The target is dephospho-CoA kinase from Spirochaetota.

Target sequence: MSVVLGIMGHFCSGKSYAASFFRGKGFLEIDLDHIGKEALIEKKKEITACFGEKILDENEISPKKLGAVVFEDETEIKKLNQIVHPWMVEKTKELIHQNKERNILLHAAILIQIGLKPLCNYTLYIDAPLKTIVERGIVRNQFSREKIKTILKMQKKNNAYSKHADFIIKNNQSLNDFEKKLNHFYNKITEESNDDARRQQSIQ

Starting minibinder: MSEAEQEEFADLLLEFLEDFEDAESGSPSARRRAFRAMSALWRFLAEHLSDDIVSEFFFLLSFFVYGAQRARDARRRR

Here is the predicted structure of the unmutated complex.
Amino acid sequence: MSVVLGIMGHFCSGKSYAASFFRGKGFLEIDLDHIGKEALIEKKKEITACFGEKILDENEISPKKLGAVVFEDETEIKKLNQIVHPWMVEKTKELIHQNKERNILLHAAILIQIGLKPLCNYTLYIDAPLKTIVERGIVRNQFSREKIKTILKMQKKNNAYSKHADFIIKNNQSLNDFEKKLNHFYNKITEESNDDARRQQSIQ
Amino acid sequence: MSEAEQEEFADLLLEFLEDFEDAESGSPSARRRAFRAMSALWRFLAEHLSDDIVSEFFFLLSFFVYGAQRARDARRRR
Repeated sequence: MSVVLGIMGHFCSGKSYAASFFRGKGFLEIDLDHIGKEALIEKKKEITACFGEKILDENEISPKKLGAVVFEDETEIKKLNQIVHPWMVEKTKELIHQNKERNILLHAAILIQIGLKPLCNYTLYIDAPLKTIVERGIVRNQFSREKIKTILKMQKKNNAYSKHADFIIKNNQSLNDFEKKLNHFYNKITEESNDDARRQQSIQ
Repeated sequence: MSEAEQEEFADLLLEFLEDFEDAESGSPSARRRAFRAMSALWRFLAEHLSDDIVSEFFFLLSFFVYGAQRARDARRRR
């Protein structure tokens, strides 16, 4: 049986590494950023009517200019989302249906919030302590210790998405440990899908 | 990005995340602070990143804000 897997996680949690892992297992990734770009094309007339031609570059919506308008005010971003989110959900449903023979990966930070969770057989939250991400960033990006302390305080308060996922994997050790956890999860959901197929055969 | 730009990005991101968490309490002033922080973060991203990367952050931020708004609306109706 094919599996629709949704991957969620905080900024810099390791979601992209997890997505690459499942693509290596043959999952077809549906990229919500790409679908969002398509929504800006398909809904250009409605969006332009709402926000004015100032958001256009050479007659196409500029995400840069649109963001300058909608990220200043909760009301403005809400108007945009009411135009684009219904189209994105329907397009995602179409892509899942067209590829129902494949295992599918939905890679987005907010699957629950835009109504895509019901389309998933499993949802996986990647839980990484910001300390781990920032320690890697110190090696690469020279963050101060005071910023590290602030990040750690915020992590304690910022786990709302984990409450809605079916599974959680902690990316809190080595990359080898993370890959091992991903592989165990993959084997588990693959075995459950095969068991469902055997039960369907038995009923027939 | 330079080291100074990376530090500024970290500052803006942290302020946005902190103010957004405060805004989940529902205070109108906390929500205005969160959007000011988001606007500052967005201006930095739009200035310093390529158009493809900026587009990814646009949808990441848009989806993040929409989810929080839906959660607040659901709590108020019940």

All structures here are computed, and so is every verdict on whether a replacement strengthens, weakens or preserves binding; nothing is measured.

## Candidate 1

The binder's replacements are arginine 31 to valine, serine 39 to alanine, glutamate 56 to glutamine and serine 62 to threonine. Originally, they respectively form a salt bridge with target Glu74, touch Glu72, sit near Asp33 and hydrogen-bond to Asn81.

Versus the starting design, this variant is probably the stronger binder, and it becomes the incumbent. Gln56 removes a like-charge pairing with target Asp33, and Thr62 adds packing against target Phe71. Together these may outweigh the lost salt bridge.

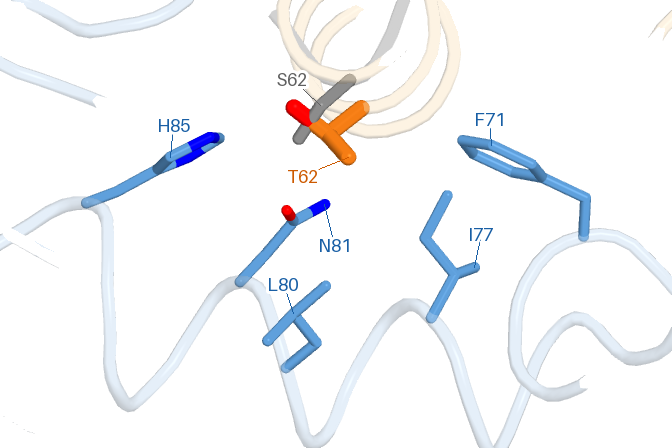
Serine 62 to threonine near target Phe71 and Asn81, with the old side chain gray, the new one orange and target residues blue. Here and below, any dashes link polar atoms that lie close in one sampled model; some don't hold up in repeat predictions, and the text doesn't count them.

## Candidate 2

Next come leucine 17 to valine, tryptophan 42 to threonine, phenylalanine 58 to asparagine and phenylalanine 59 to tyrosine. Leu17 grazes target Met154, Trp42 and Phe58 share target Gly67 and Phe71, and Phe59 covers target Gly36, Lys37 and Leu40.

Introducing these gives much looser predicted binding, with no reliable pose. Shrinking both aromatics around target Phe71 plausibly empties a hydrophobic cluster.

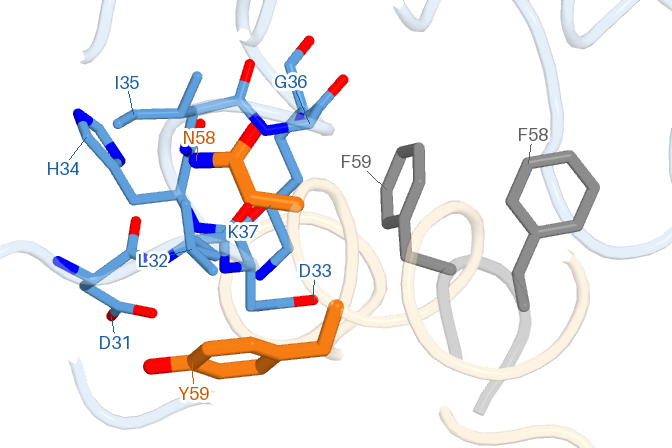
Phenylalanine 58 to asparagine and phenylalanine 59 to tyrosine, overlaid on the earlier pose near target Asp33, Gly36 and Lys37.

## Candidate 3

This one takes phenylalanine 9 to tryptophan, leucine 13 to lysine, phenylalanine 35 to tryptophan and alanine 39 to lysine. The first two lack steady contacts. Phe35 lies along target Glu72 to Glu74 and Ile77, and Ala39 touches target Glu72.

Carrying these, the modelled complex appears far less stable than the incumbent and has no trustworthy arrangement. Larger side chains at 35 and 39 may crowd the target, even though lysine complements its charge.

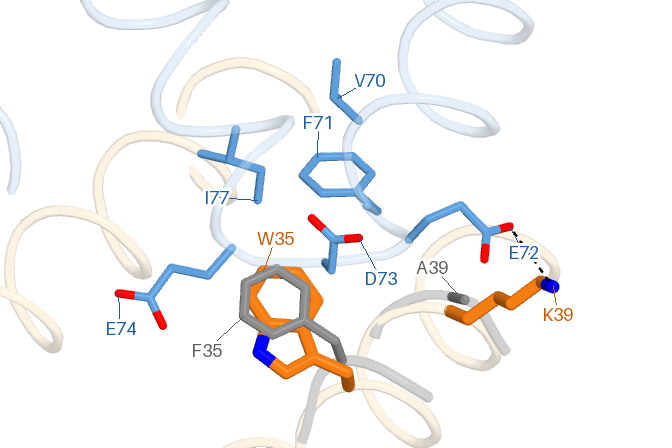
Phenylalanine 35 to tryptophan and alanine 39 to lysine beside target Glu72, Glu74 and Ile77.

## Candidate 4

Here we have glutamate 21 to alanine, phenylalanine 35 to lysine, alanine 39 to arginine and threonine 62 to glutamine. Glu21 pairs with target Lys157, Phe35 and Ala39 meet the target's acidic stretch around Glu72, and Thr62 touches target Phe71 and Asn81.

Versus the incumbent, this is probably a much weaker binder, and its placement is uncertain. Positive charge may be a poor substitute for close packing at 35 and 39.

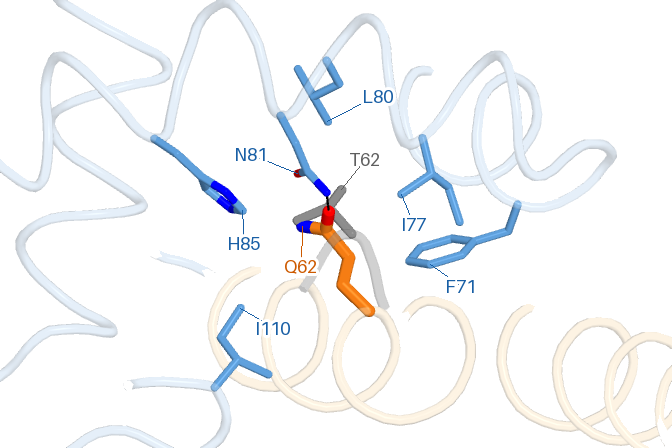
Threonine 62 to glutamine among target Phe71, Ile77, Leu80 and Asn81.

## Candidate 5

The replacements are tryptophan 42 to phenylalanine, phenylalanine 63 to glutamine, phenylalanine 64 to tyrosine and arginine 76 to glutamine. Trp42 rests on target Lys64, Gly67 and Phe71, and Phe63 on target His85, Met88, Ile110 and Ile114. Phe64 only brushes target Gln113, while Arg76 has no steady partner.

With these, we see tighter predicted binding and a new incumbent. Phe42 preserves the packing, Gln63 hydrogen-bonds to target Asp33 and the Ala109 backbone, and Tyr64 hydrogen-bonds to target His10. This partly greasy region seems to reward well-placed polar groups, though no replacement is isolated.

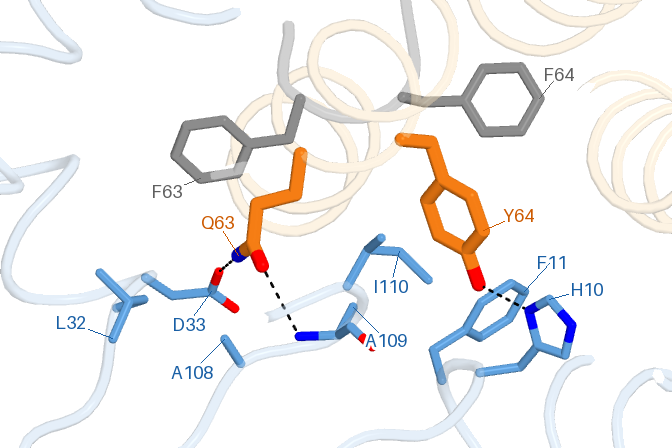
Phenylalanine 63 to glutamine and phenylalanine 64 to tyrosine near target His10, Asp33 and Ala109.

## Candidate 6

Now try glutamate 3 to glutamine, alanine 10 to phenylalanine, phenylalanine 35 to aspartate and arginine 43 to proline. Glu3 skims target Lys147, and Ala10 skims target Val134, Ile138 and Ile151. Phe35 touches target Glu74, and Arg43 pairs with target Glu72.

The predicted complex appears far less stable than the incumbent, with no dependable pose. Proline can disrupt the second helix, Asp35 would face like charges, and Phe10 may not fit.

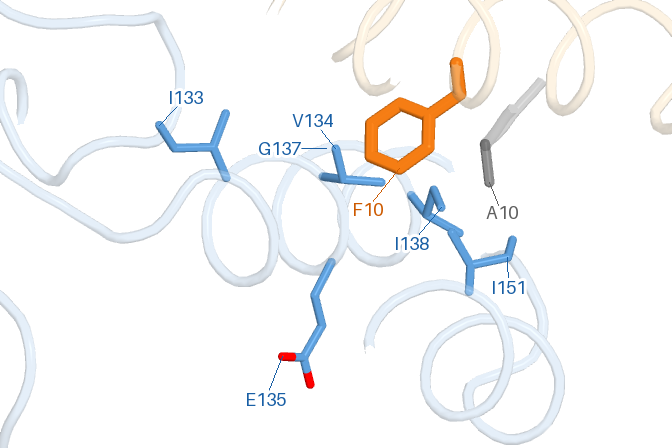
Alanine 10 to phenylalanine, overlaid on the earlier pose near target Val134, Ile138 and Ile151.

## Candidate 7

This combines glutamate 3 to lysine, arginine 43 to tyrosine and glutamine 56 to glutamate. Of the old residues, only Arg43 holds a firm contact, its salt bridge to target Glu72.

The variant is probably much weaker than the incumbent, and the model cannot place it reliably. It removes that bridge and may restore repulsion from target Asp33, although the starting design docks with Glu56.

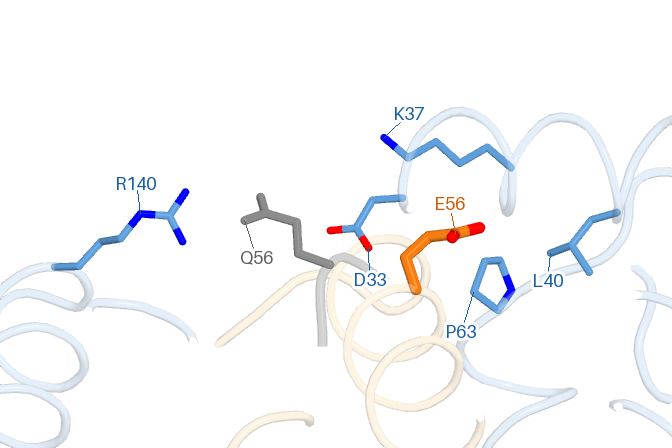
Glutamine 56 to glutamate, overlaid on the earlier pose near target Asp33 and Lys37.

## Candidate 8

The sole replacement is glutamate 3 to glutamine, at a first-helix position hardly touching target Lys147.

Introducing it gives tighter predicted binding, so it is carried forward. Gln3 merely grazes target Gln142, and the contacts do not explain the gain. Candidate 6's trouble therefore probably lies in its other replacements.

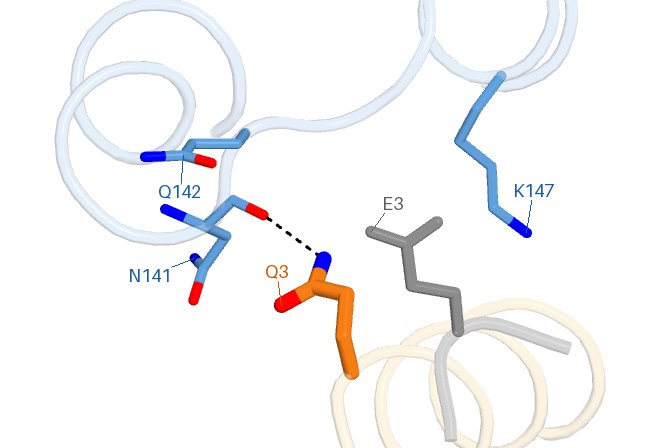
Glutamate 3 to glutamine near target Asn141, Gln142 and Lys147.

## Candidate 9

Next are glutamate 18 to aspartate, glutamate 24 to asparagine, phenylalanine 58 to glutamine and tyrosine 66 to lysine. On the target, Glu18 pairs with Lys157, Glu24 touches Gln113, Ala160 and Tyr161, Phe58 nestles among Pro63, Leu66, Gly67, Phe71 and Leu80, and Tyr66 covers Asn81, His85 and Ile114.

Carrying these, the modelled complex appears far less stable and lacks a convincing pose. As in candidate 2, a polar amide at 58 likely suits its hydrophobic pocket poorly.

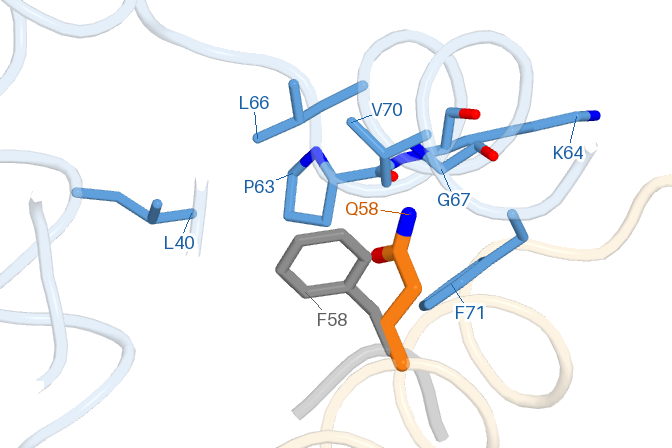
Phenylalanine 58 to glutamine, overlaid on the earlier pose near target Pro63, Leu66 and Phe71.

## Candidate 10

Consider leucine 13 to tyrosine, glutamate 21 to alanine and leucine 60 to isoleucine. Both leucines touch target Phe11, while Glu21 hydrogen-bonds to target His10 and the Ala160 backbone.

Versus the incumbent, this is probably the stronger binder, and it takes over. Tyr13 reaches target Ile133, Ile60 stays on target Phe11, and Ala21 sits against target Tyr161 with a backbone hydrogen bond. Closer packing may compensate for Glu21's bonds, and Ala21 alone seems unlikely to explain candidate 4.

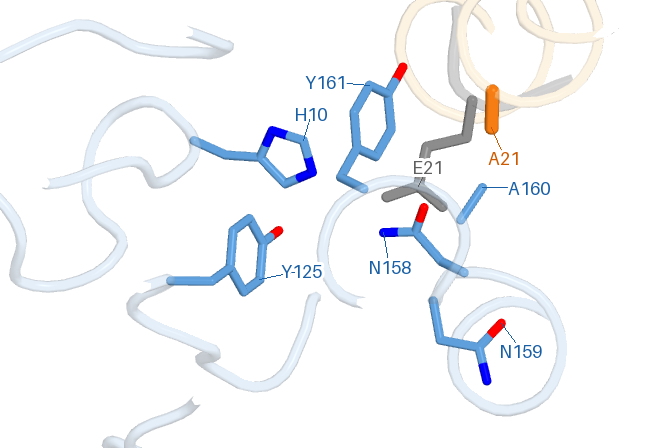
Glutamate 21 to alanine near target His10, Ala160 and Tyr161.

## Candidate 11

The replacements are phenylalanine 9 to tyrosine, glutamate 24 to aspartate, valine 54 to isoleucine and tyrosine 66 to arginine. In order, the old residues contact target Ile138, His164, Lys64 and the patch around His85.

With these, we see much looser predicted binding and no settled pose. As with lysine, a flexible cation at 66 may poorly replace a flat ring, though neither is tested alone.

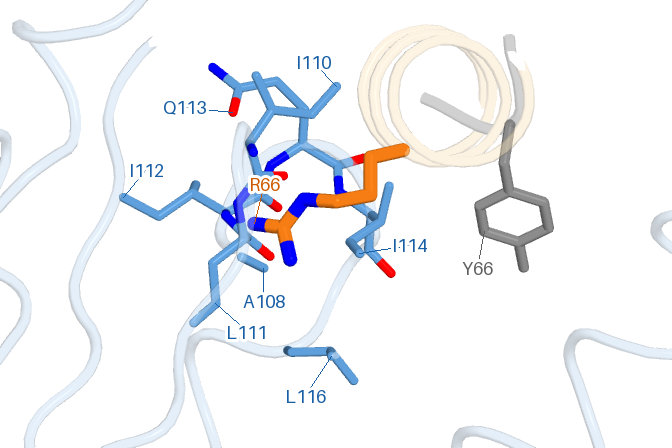
Tyrosine 66 to arginine, overlaid on the earlier pose near target Ile110, Gln113 and Ile114.

## Candidate 12

This takes glutamine 69 to tryptophan, where the third helix touches target Lys78.

The modelled complex appears about as stable as the incumbent, which stays. Trp69 hydrogen-bonds to target Glu74 and spreads across Ile77, Lys78 and Asn81. Meanwhile, binder Gln6 and Tyr64 lose some packing, possibly cancelling the benefit.

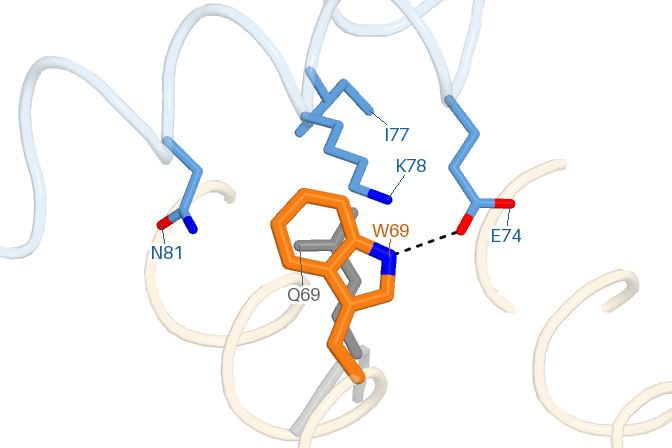
Glutamine 69 to tryptophan beside target Glu74, Ile77, Lys78 and Asn81.

## Candidate 13

Here come glutamine 6 to serine, alanine 39 to glutamate, isoleucine 60 to phenylalanine and glutamine 63 to leucine. On the target, Gln6 hydrogen-bonds to the Asn141 backbone, Ala39 brushes Phe71 and Glu72, Ile60 touches Phe11, and Gln63 bonds to Asp33 and Ala109.

Versus the incumbent, this is probably far weaker, with no credible pose. Glu39 may repel target Glu72. Leu63 also forfeits hydrogen bonds, although earlier designs dock with a nonpolar residue there.

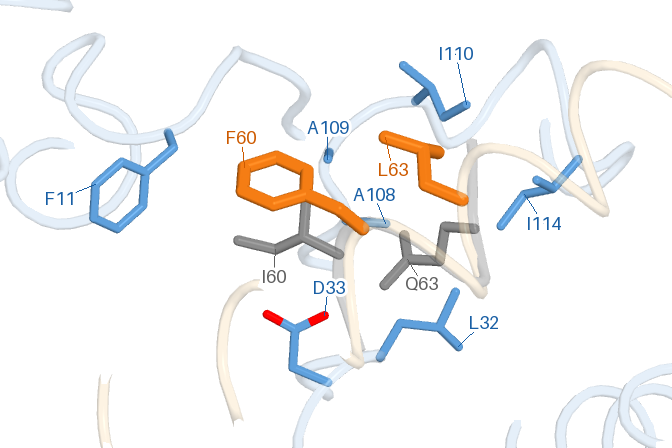
Glutamine 63 to leucine and isoleucine 60 to phenylalanine, overlaid on the earlier pose near target Phe11, Asp33 and Ala109.

## Candidate 14

Now take glutamate 24 to leucine, methionine 38 to serine, leucine 61 to glutamine and glycine 67 to alanine. Glu24 hydrogen-bonds to target His164, Met38 and Leu61 touch target Phe71, and Gly67 barely meets target Gln113 and Ile114.

Introducing these gives tighter predicted binding, making this the incumbent. Leu24 settles on target Gln113, Ala160 and Tyr161, Ala67 also meets Gln113, and Ser38 and Gln61 still touch Phe71. The added nonpolar contact may help, as may alanine's helical preference.

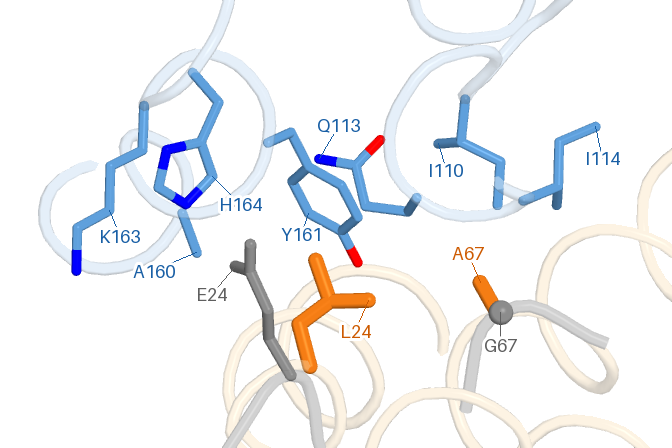
Glutamate 24 to leucine and glycine 67 to alanine near target Gln113, Ala160 and Tyr161.

## Candidate 15

The replacements are glutamate 18 to aspartate, valine 31 to lysine, serine 38 to methionine and valine 65 to serine. On the target, Glu18 touches Met154 and pairs with Lys157, Val31 grazes Glu74, Ser38 meets Phe71, and Val65 meets Ile77.

The predicted complex appears far less stable than the incumbent, with no reliable pose. Earlier designs accommodate Met38 and a positive charge at 31, so the likelier causes are Asp18's shorter reach and lost hydrophobic packing at 65.

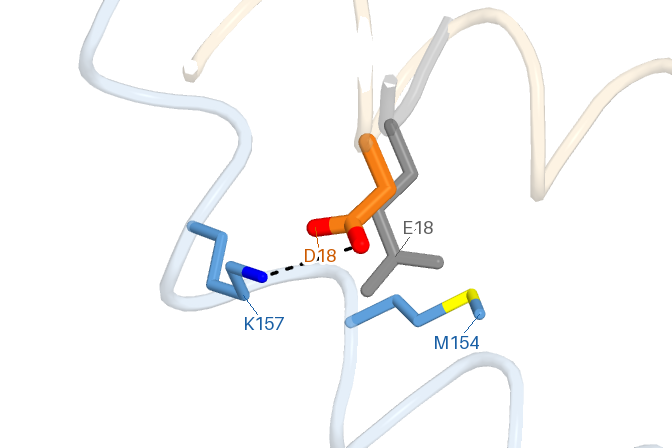
Glutamate 18 to aspartate beside target Met154 and Lys157.

## What the predictions favor

The best design is candidate 14, which also carries the replacements from candidates 1, 5, 8 and 10. It is predicted to bind far better than the starting design.

Final minibinder: MSQAEQEEFADLYLEFLEDFADALSGSPSAVRRAFRASAALFRFLAEHLSDDIVSQFFFIQTQYVYAAQRARDARQRR

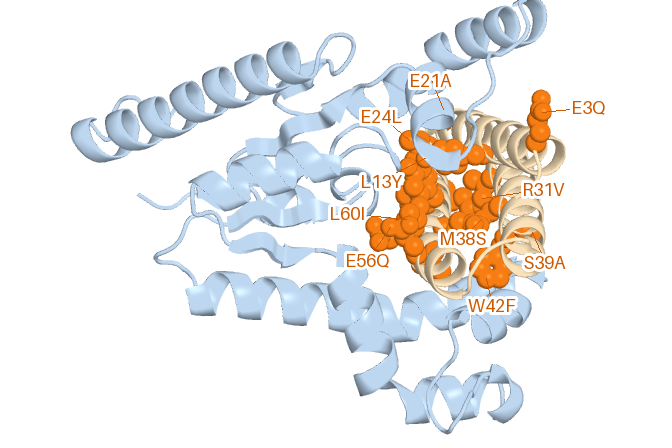
The final complex, with the target pale blue, the binder pale orange and side chains differing from the start as orange spheres.

Since most replacements arrive in groups, these preferences are inferences. The predictions favor binder aromatics at 35, 42 and 58 around target Phe71, at 59 against target Leu40, and at 66 against target His85. They favor hydrogen-bonding Gln63 and Tyr64 facing target Asp33 and His10, and neutral glutamine at 3 and 56.

Along the binder's first helix, Tyr13 suits target Phe11 and Ile133, while Ala21 and Leu24 suit target Tyr161. Binder Glu18 and Arg43 supply salt bridges to target Lys157 and Glu72.

The models argue for keeping binder positions 10 and 39 small, and against polar amides at 58, cations at 66, aspartate at 18, proline at 43 and acidic residues facing the target's Glu72 to Glu74 stretch.